Shaping a minibinder against a magnesium-chelatase VWFA domain

The surface covered by our binder consisted mostly of loops, some rich in glycine and serine, others studded with arginines. It belonged to the VWFA domain of the magnesium-chelatase 60 kDa subunit from Cereibacter sphaeroides.

The target: VLIFAVDASGSSAMARLSEAKGAVELLLGQAYARRDHVSLLAFRGRDAELILPPTRSLVQTKRRLAGLPGGGGTPLAHGLRLALAVGLQARARGMTPTVALLTDGRGNIALDGSANRAQAEEDALKLAASLRGSGLPAVVIDTANRPQPSLAALARALDAPYIALPRADAHKLSNVLGAA

The starting binder, a helical protein of 93 residues: SKIKKQLEKALKVVEEFRGKDKKAKKELKKKYQEVEEEAEKEIEDEEEFLDFYDIFDVPIGEIYAKYTEQEEVDFEAFYKEAKKELEESIEKQ

The two are predicted to dock like this:
């Protein structure tokens, strides 16, 4: 199962997803070719939500990705915690889980629910270490417009490959997405 | 400060939508996104931008999310809540 953990925080969630569309389409295509399941969760505000439990429906996955509500703070640690739970449950069912984390790394909501950037970063690194310790492979898809040192640290804690998107004009990316 | 300037731009957007028709939700979403994108361009220092981002996405963004998740936006209620929070945040700058 490929578990998409999507940062839907802030006012730019759809723009971030649009910039990542190429990477998302590649990962979905690989999962489809392997006849694997896809799961979708999103995090924003002060919590994370499972949007799609494991499914083979590529159409539903693309539809739900396109329709994600956006806005609010960035509860990165909550997203990682839910990804861990979904991954462990899928593994218990005999699946081989992989987490694809789509974020710019700007977590600012701690696990206790407080708006505390330093604590939120610490919490996220601890959850990343838990995913790594549980043997859950991950990939980090950087949606930021400029370098994020906290995201590099997170990818290291996950022992995850890091995919930095080319900085592209939003109009160029919007033209590609408008064709979809 | 650059943060104060960008929060004042956010306040102007909120004021623009006072009394808008319930159908203006897509327009609000677009304008609100533009505030964050412009702030990132204008505030080149990442640490300074994160200070703005934490204000814009947490107290302000929670109000924004609350109203834009509704099928029809109560723009008068949105205006009253968002203006109060923005003015308090601007004063702290």
């Amino acid at each position: 199962v490929l578990i998409f953990a999507v940062d839907a925080s802030g006012s730019s969630a759809m723009a971030r997803l649009s910039e990542a569309k190429g990477a998302v389409e590649l990962l979905l295509g690989q999962a489809y070719a392997r006849r694997d399941h896809v799961s979708l969760l999103a995090f924003r505000g002060r919590d994370a939500e499972l949007i799609l439990p494991p499914t083979r429906s590529l159409v539903q996955t693309k539809r739900r990705l396109a329709g994600l509500p956006g806005g609010g703070g960035t509860p990165l640690a909550h997203g990682l915690r839910l990804a861990l739970a979904v991954g462990l449950q899928a593994r218990a069912r005999g699946m081989t889980p992989t987490v694809a984390l789509l974020t710019d790394g700007r977590g600012n909501i701690a696990l206790d629910g407080s708006a505390n950037r330093a604590q939120a970063e610490e919490d996220a690194l601890k959850l990343a270490a838990s995913l790594r310790g549980s043997g859950l492979p991950a990939v980090v898809i950087d949606t930021a417009n400029r370098p994020q040192p906290s995201l590099a640290a997170l990818a290291r804690a996950l022992d995850a490959p890091y995919i930095a998107l080319p900085r592209a004009d939003a109009h160029k990316l919007s033209n590609v997405l408008g064709a979809a | 400060s650059k943060i104060k300037k960008q929060l004042e731009k956010a306040l102007k957007v909120v004021e623009e939508f006072r009394g808008k028709d319930k159908k203006a939700k897509k327009e609000l979403k677009k304008k609100y996104q533009e505030v964050e994108e412009e702030a990132e361009k204008e505030i080149e220092d990442e640490e300074e931008f994160l200070d703005f981002y934490d204000i814009f996405d947490v107290p302000i963004g929670e109000i924004y999310a609350k109203y834009t998740e509704q099928e029809e936006v109560d723009f008068e209620a949105f205006y009253k809540e968002a203006k109060k929070e923005l003015e308090e945040s601007i004063e702290k700058q």

Every structure and binding effect here was predicted by computer rather than measured. Each variant was built on the best design so far, the template.

1. The first variant carried L50→K and A65→E, and it was predicted to bind more tightly than the starting design. Both sat in binder helix 3. K50 still lay against target R106 and R117, as leucine had, but added a salt bridge to E121 and a backbone hydrogen bond to R117. E65 paired with target R44 and hydrogen-bonded to the G72 backbone. Either new charge pair may have helped, and both mutations were carried forward.

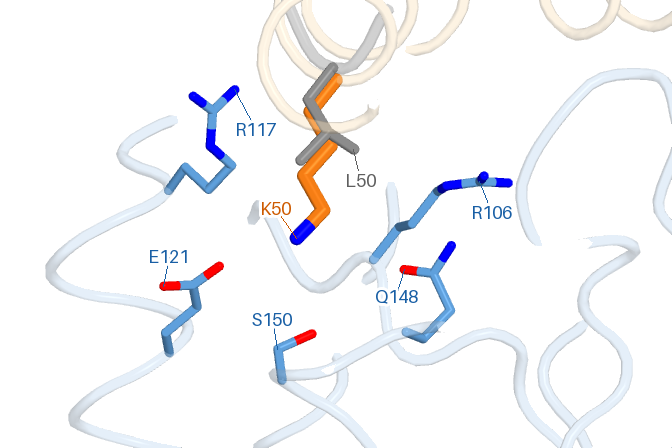
L50→K, with the old side chain gray, the new one orange, and target R106, R117, E121, Q148 and S150 blue. Here and below, any dashes link polar atoms that lie close in one sampled model; a bond that most other predictions lack is treated as absent in the text.

2. After D57→N, predicted binding improved. This helix 3 residue kept the same contacts with target G10, S11 and G73, while binder E65 lost its hold on target G71 and G72, so the contacts did not explain the gain. Perhaps a neutral amide was easier to bury against these loops than a charge. This variant became the template.

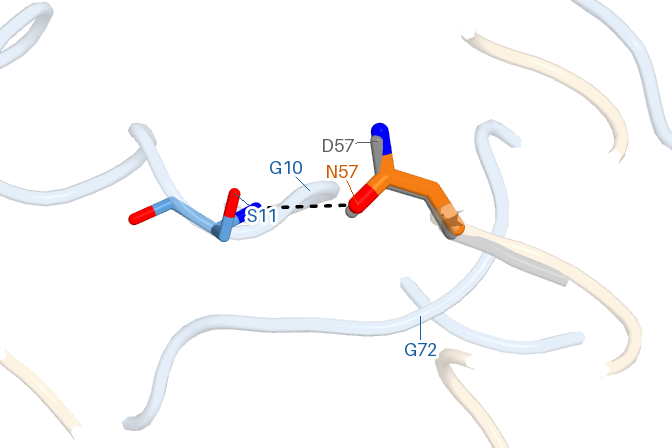
D57→N beside target G10, S11 and G72.

3. The variant with Y32→P and F49→M had a far lower computed affinity than the template. Y32 had rested on target S11 and F49 on target R106, but now no reliable bound arrangement emerged. Proline may have disrupted helix 2, or methionine may have replaced the flat ring poorly.

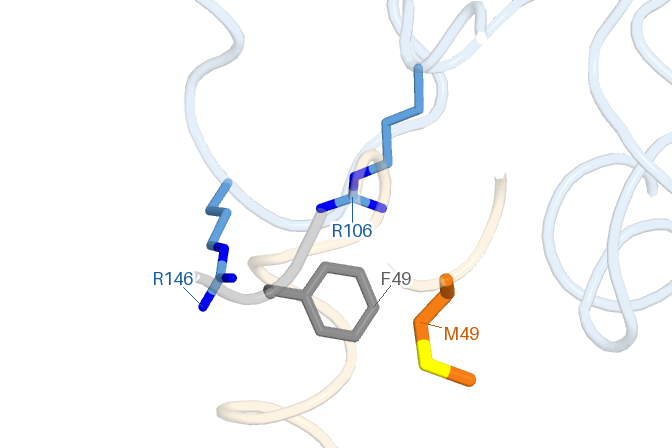
F49→M, laid onto the template's pose, near target R106 and R146.

4. Where Q33→E was made, modelled affinity was essentially preserved. This helix 2 residue touched target S12 as well as S11, but its new charge found no salt-bridge partner. The template stayed.

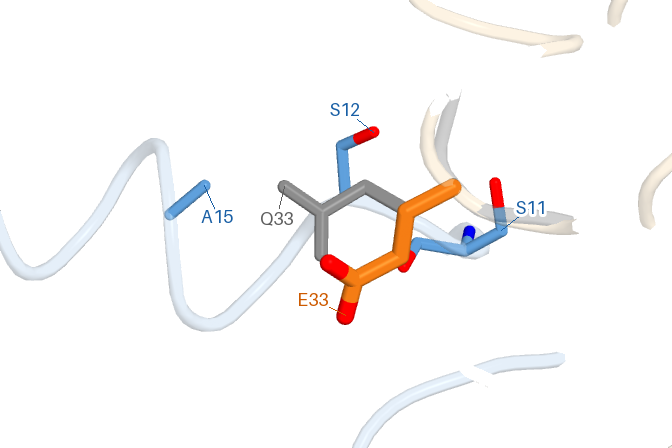
Q33→E beside target S11, S12 and A15.

5. Versus the template, Y53→K was predicted to bind far worse. The helix 3 tyrosine had hydrogen-bonded to target S9 and T74 and leaned on R106. Lysine reached target D104, but brought a positive charge close to R16 and R106. Repulsion and the lost tyrosine contacts probably outweighed that salt bridge.

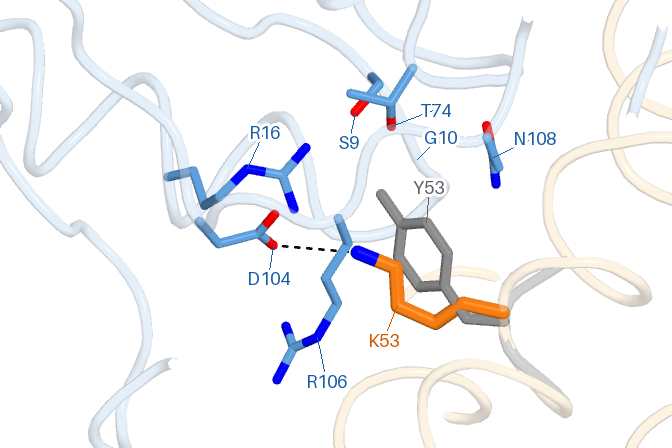
Y53→K among target S9, R16, T74, D104 and R106.

6. Next came E40→D, Y53→K, F56→Y and E65→A, and the result was a much looser binder in the prediction. K53 again faced target R16 and R106. D40 traded a salt bridge with target R106 for one with R146, A65 gave up target R44, and Y56 made no lasting contact. Given variant 5, the lysine could have sufficed to cause the loss.

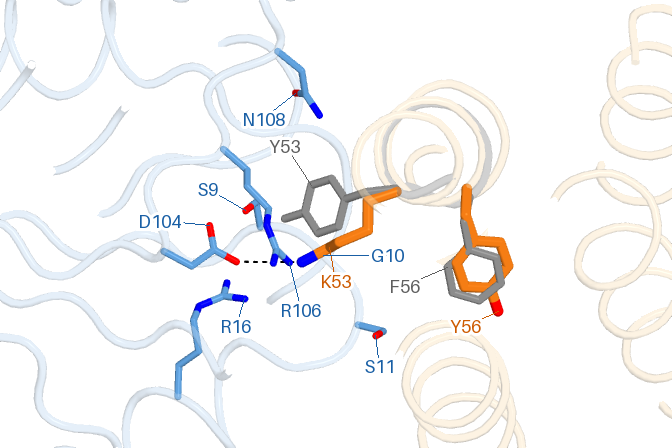
Y53→K and F56→Y near target S11, R16, D104 and R106.

7. After E85→K, computed binding was about unchanged. Neither side chain at this helix 4 position engaged the target steadily, which was presumably why reversing the charge mattered little. The mutation was not kept.

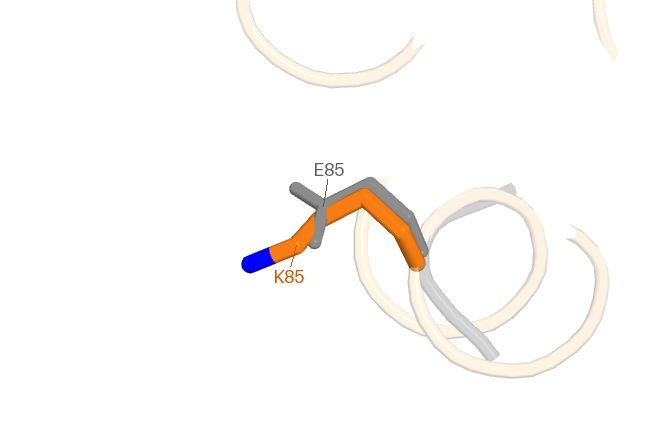
E85→K, with no target residue close enough to draw.

8. The E44→S variant's predicted affinity was about the same as the template's. This binder loop residue lost its backbone hydrogen bond to target R146, while binder E65 regained one to target G72. The loop contact seemed dispensable or compensated, and the template stood.

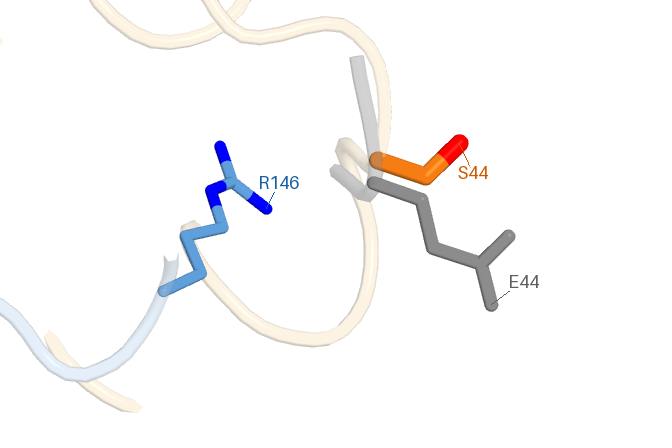
E44→S beside target R146.

9. Where Y32→W, F49→V, K50→E and D54→Y were made, expected affinity fell steeply. The binder could not be placed with confidence, leaving only the old contacts as clues. K50 had paired with target E121, which glutamate would likely repel, and D54 had held target N108 and R117. Changing the rings against target S11 and R106 may also have hurt.

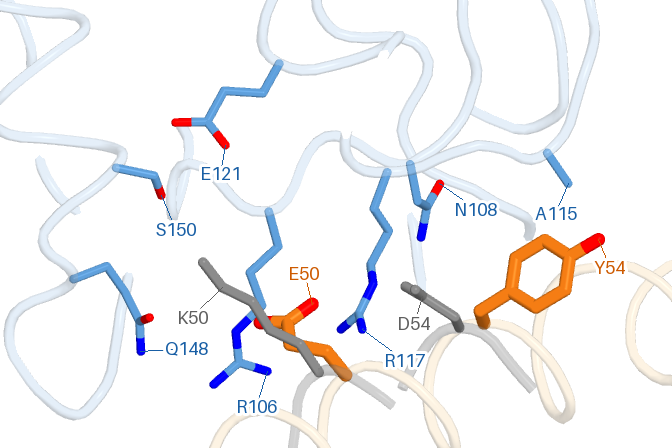
K50→E and D54→Y with target R106, N108, R117 and E121.

10. Versus the template, the combination of F49→H, K50→L, N57→S and Y64→F was modelled to bind worse. H49 gained a hydrogen bond to target R106, but neighbouring binder E46 lost its links to R106 and Q148. L50 gave up target E121, S57 exchanged target G10 and S11 for N108, and position 64 still made no steady contact. The new hydrogen bonds apparently did not repay the losses.

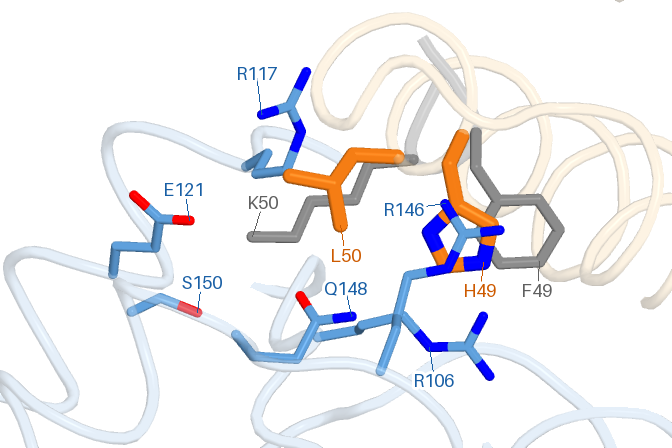
K50→L and F49→H near target R106, R117, E121 and R146.

11. The next pair was I43→F and E47→D, and it gave a far weaker predicted binder, with no dependable model of the complex. The backbone of loop residue I43 had bonded to target R146, and E47 had paired with target R117. A bulky ring may have distorted the loop, or the shorter acid may have lacked the reach.

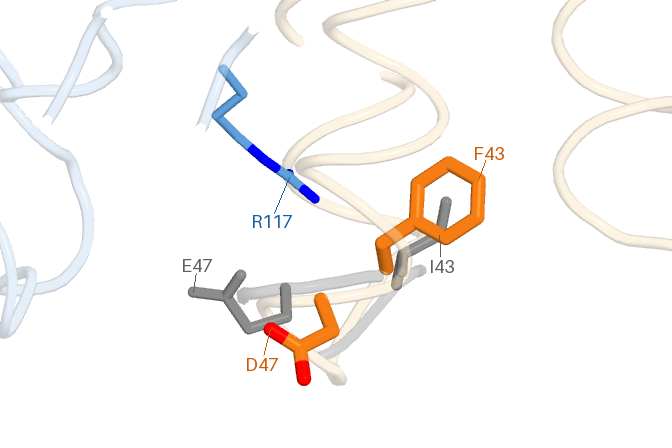
E47→D and I43→F with target R117.

12. After Y32→F, Q33→E, E65→A and E69→N, predicted binding improved. In helix 2, F32 stayed on target S11 and E33 shifted to target A15. In helix 3, both salt bridges to target R44 disappeared. Instead, A65 nestled against target G71, while N69 met target P69 and hydrogen-bonded to the G70 backbone. A close, neutral fit may have suited this glycine-rich loop, though no single mutation could be credited. All four entered the template.

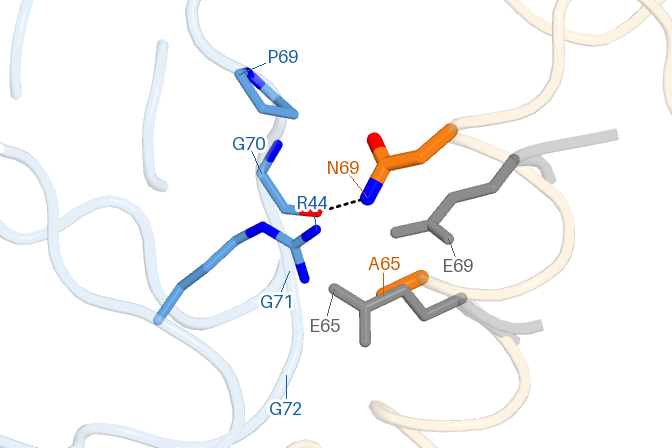
E65→A and E69→N beside target R44, P69, G70, G71 and G72.

13. The variant with D54→N, N57→Y, E62→T and N69→S had a far lower computed affinity than the new template, and its placement was unresolved. It removed the acids paired with target R117 and R46 and shortened the side chain that had reached G70. Tyrosine may also have been too large for the space by target G10 and G73.

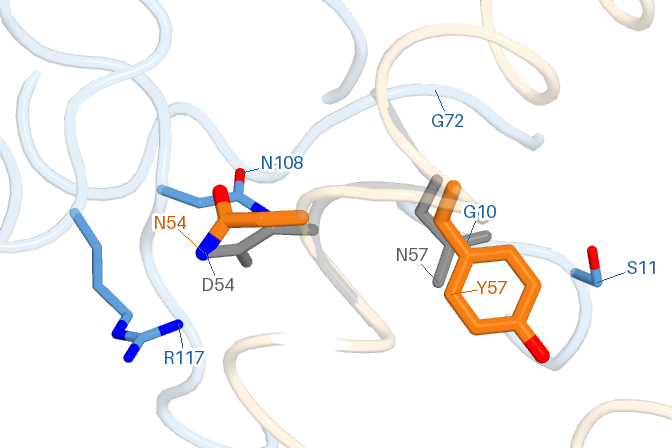
N57→Y and D54→N, laid onto the template's pose, near target G10, S11, N108 and R117.

14. Where I43→Y, E46→N, K50→L and N57→Q were made, modelled affinity dropped. Q57 gained hydrogen bonds to target S9, T74 and N108, though it lost the one to S11. Meanwhile, N46 surrendered salt bridges to target R106 and R146, L50 lost target E121, and Y43 let go of target R146. The missing charge pairs plausibly counted for more.

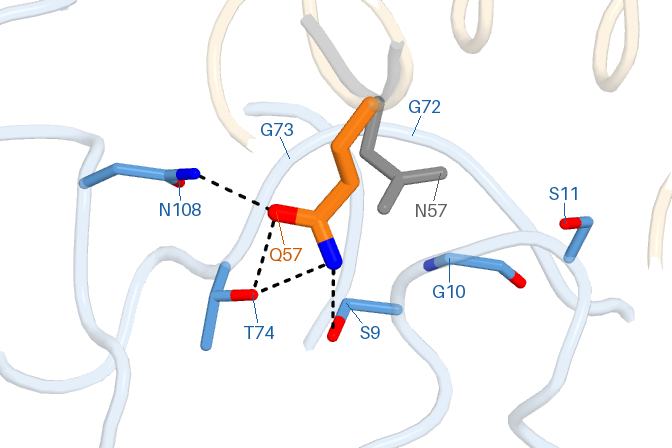
N57→Q among target S9, G10, S11, G73, T74 and N108.

15. Versus the template, F49→S with F56→E was predicted to bind far worse, and no convincing complex formed. F49 had covered target R106, whereas F56 had only grazed target S11. Replacing both rings with polar groups may have cost that arginine contact and unsettled the binder's own packing.

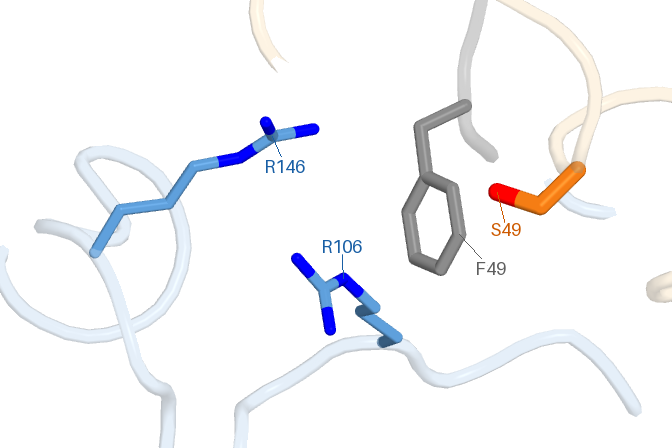
F49→S, laid onto the template's pose, near target R106 and R146.

16. Then came F32→Y, F49→N, D54→A and N69→L, and the result was a much looser predicted binder that could not be reliably positioned. Tyrosine had been tolerated at position 32 earlier, so suspicion fell on the others. N49 had no ring for target R106, A54 no acid for target N108 and R117, and L69 no side-chain amide for target G70.

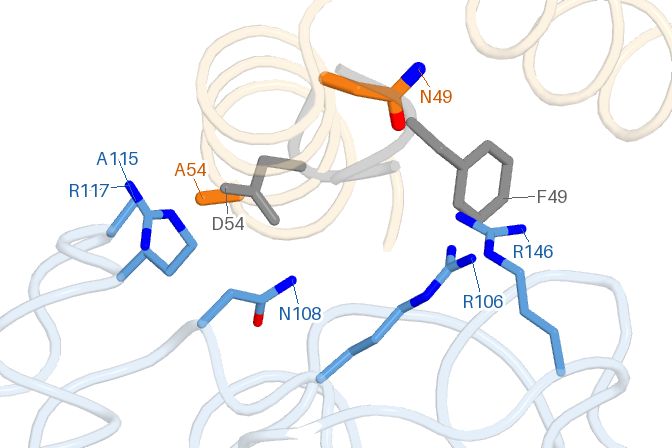
D54→A and F49→N with target R106, N108, R117 and R146.

The best design was variant 12, predicted to bind far better than the start. It carried Y32→F, Q33→E, L50→K, D57→N and E69→N, with position 65 back at alanine.

Its sequence: SKIKKQLEKALKVVEEFRGKDKKAKKELKKKFEEVEEEAEKEIEDEEEFKDFYDIFNVPIGEIYAKYTNQEEVDFEAFYKEAKKELEESIEKQ

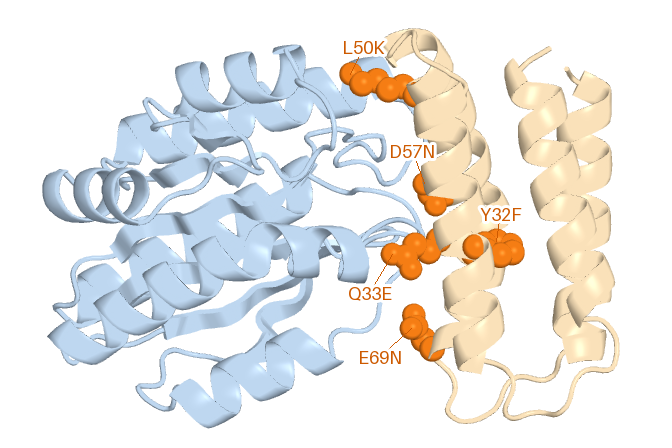
The final complex, with the target pale blue, the binder pale orange, and side chains that differ from the start as orange spheres.

So what did this target want? The predictions favored a binder that met its arginines with acids: E40 and E46 at target R106 and R146, E47, D51 and D54 around target R117, and E62 at target R46. They also favored the rings of F49 and Y53 against target R106, although position 49 was never changed alone. Along the target's glycine and serine loops, the preferred design offered hydrogen bonds from E36, N57 and N69 and close packing from F32 and A65, with asparagine beating aspartate at 57.

Positive charge depended on its surroundings, fitting at binder position 50, beside target E121, but not at 53, among arginines. Besides that lysine, the predictions argued against combinations that removed F49, stripped the charge from E46 or D54, or put a bulky ring at position 43 or 57.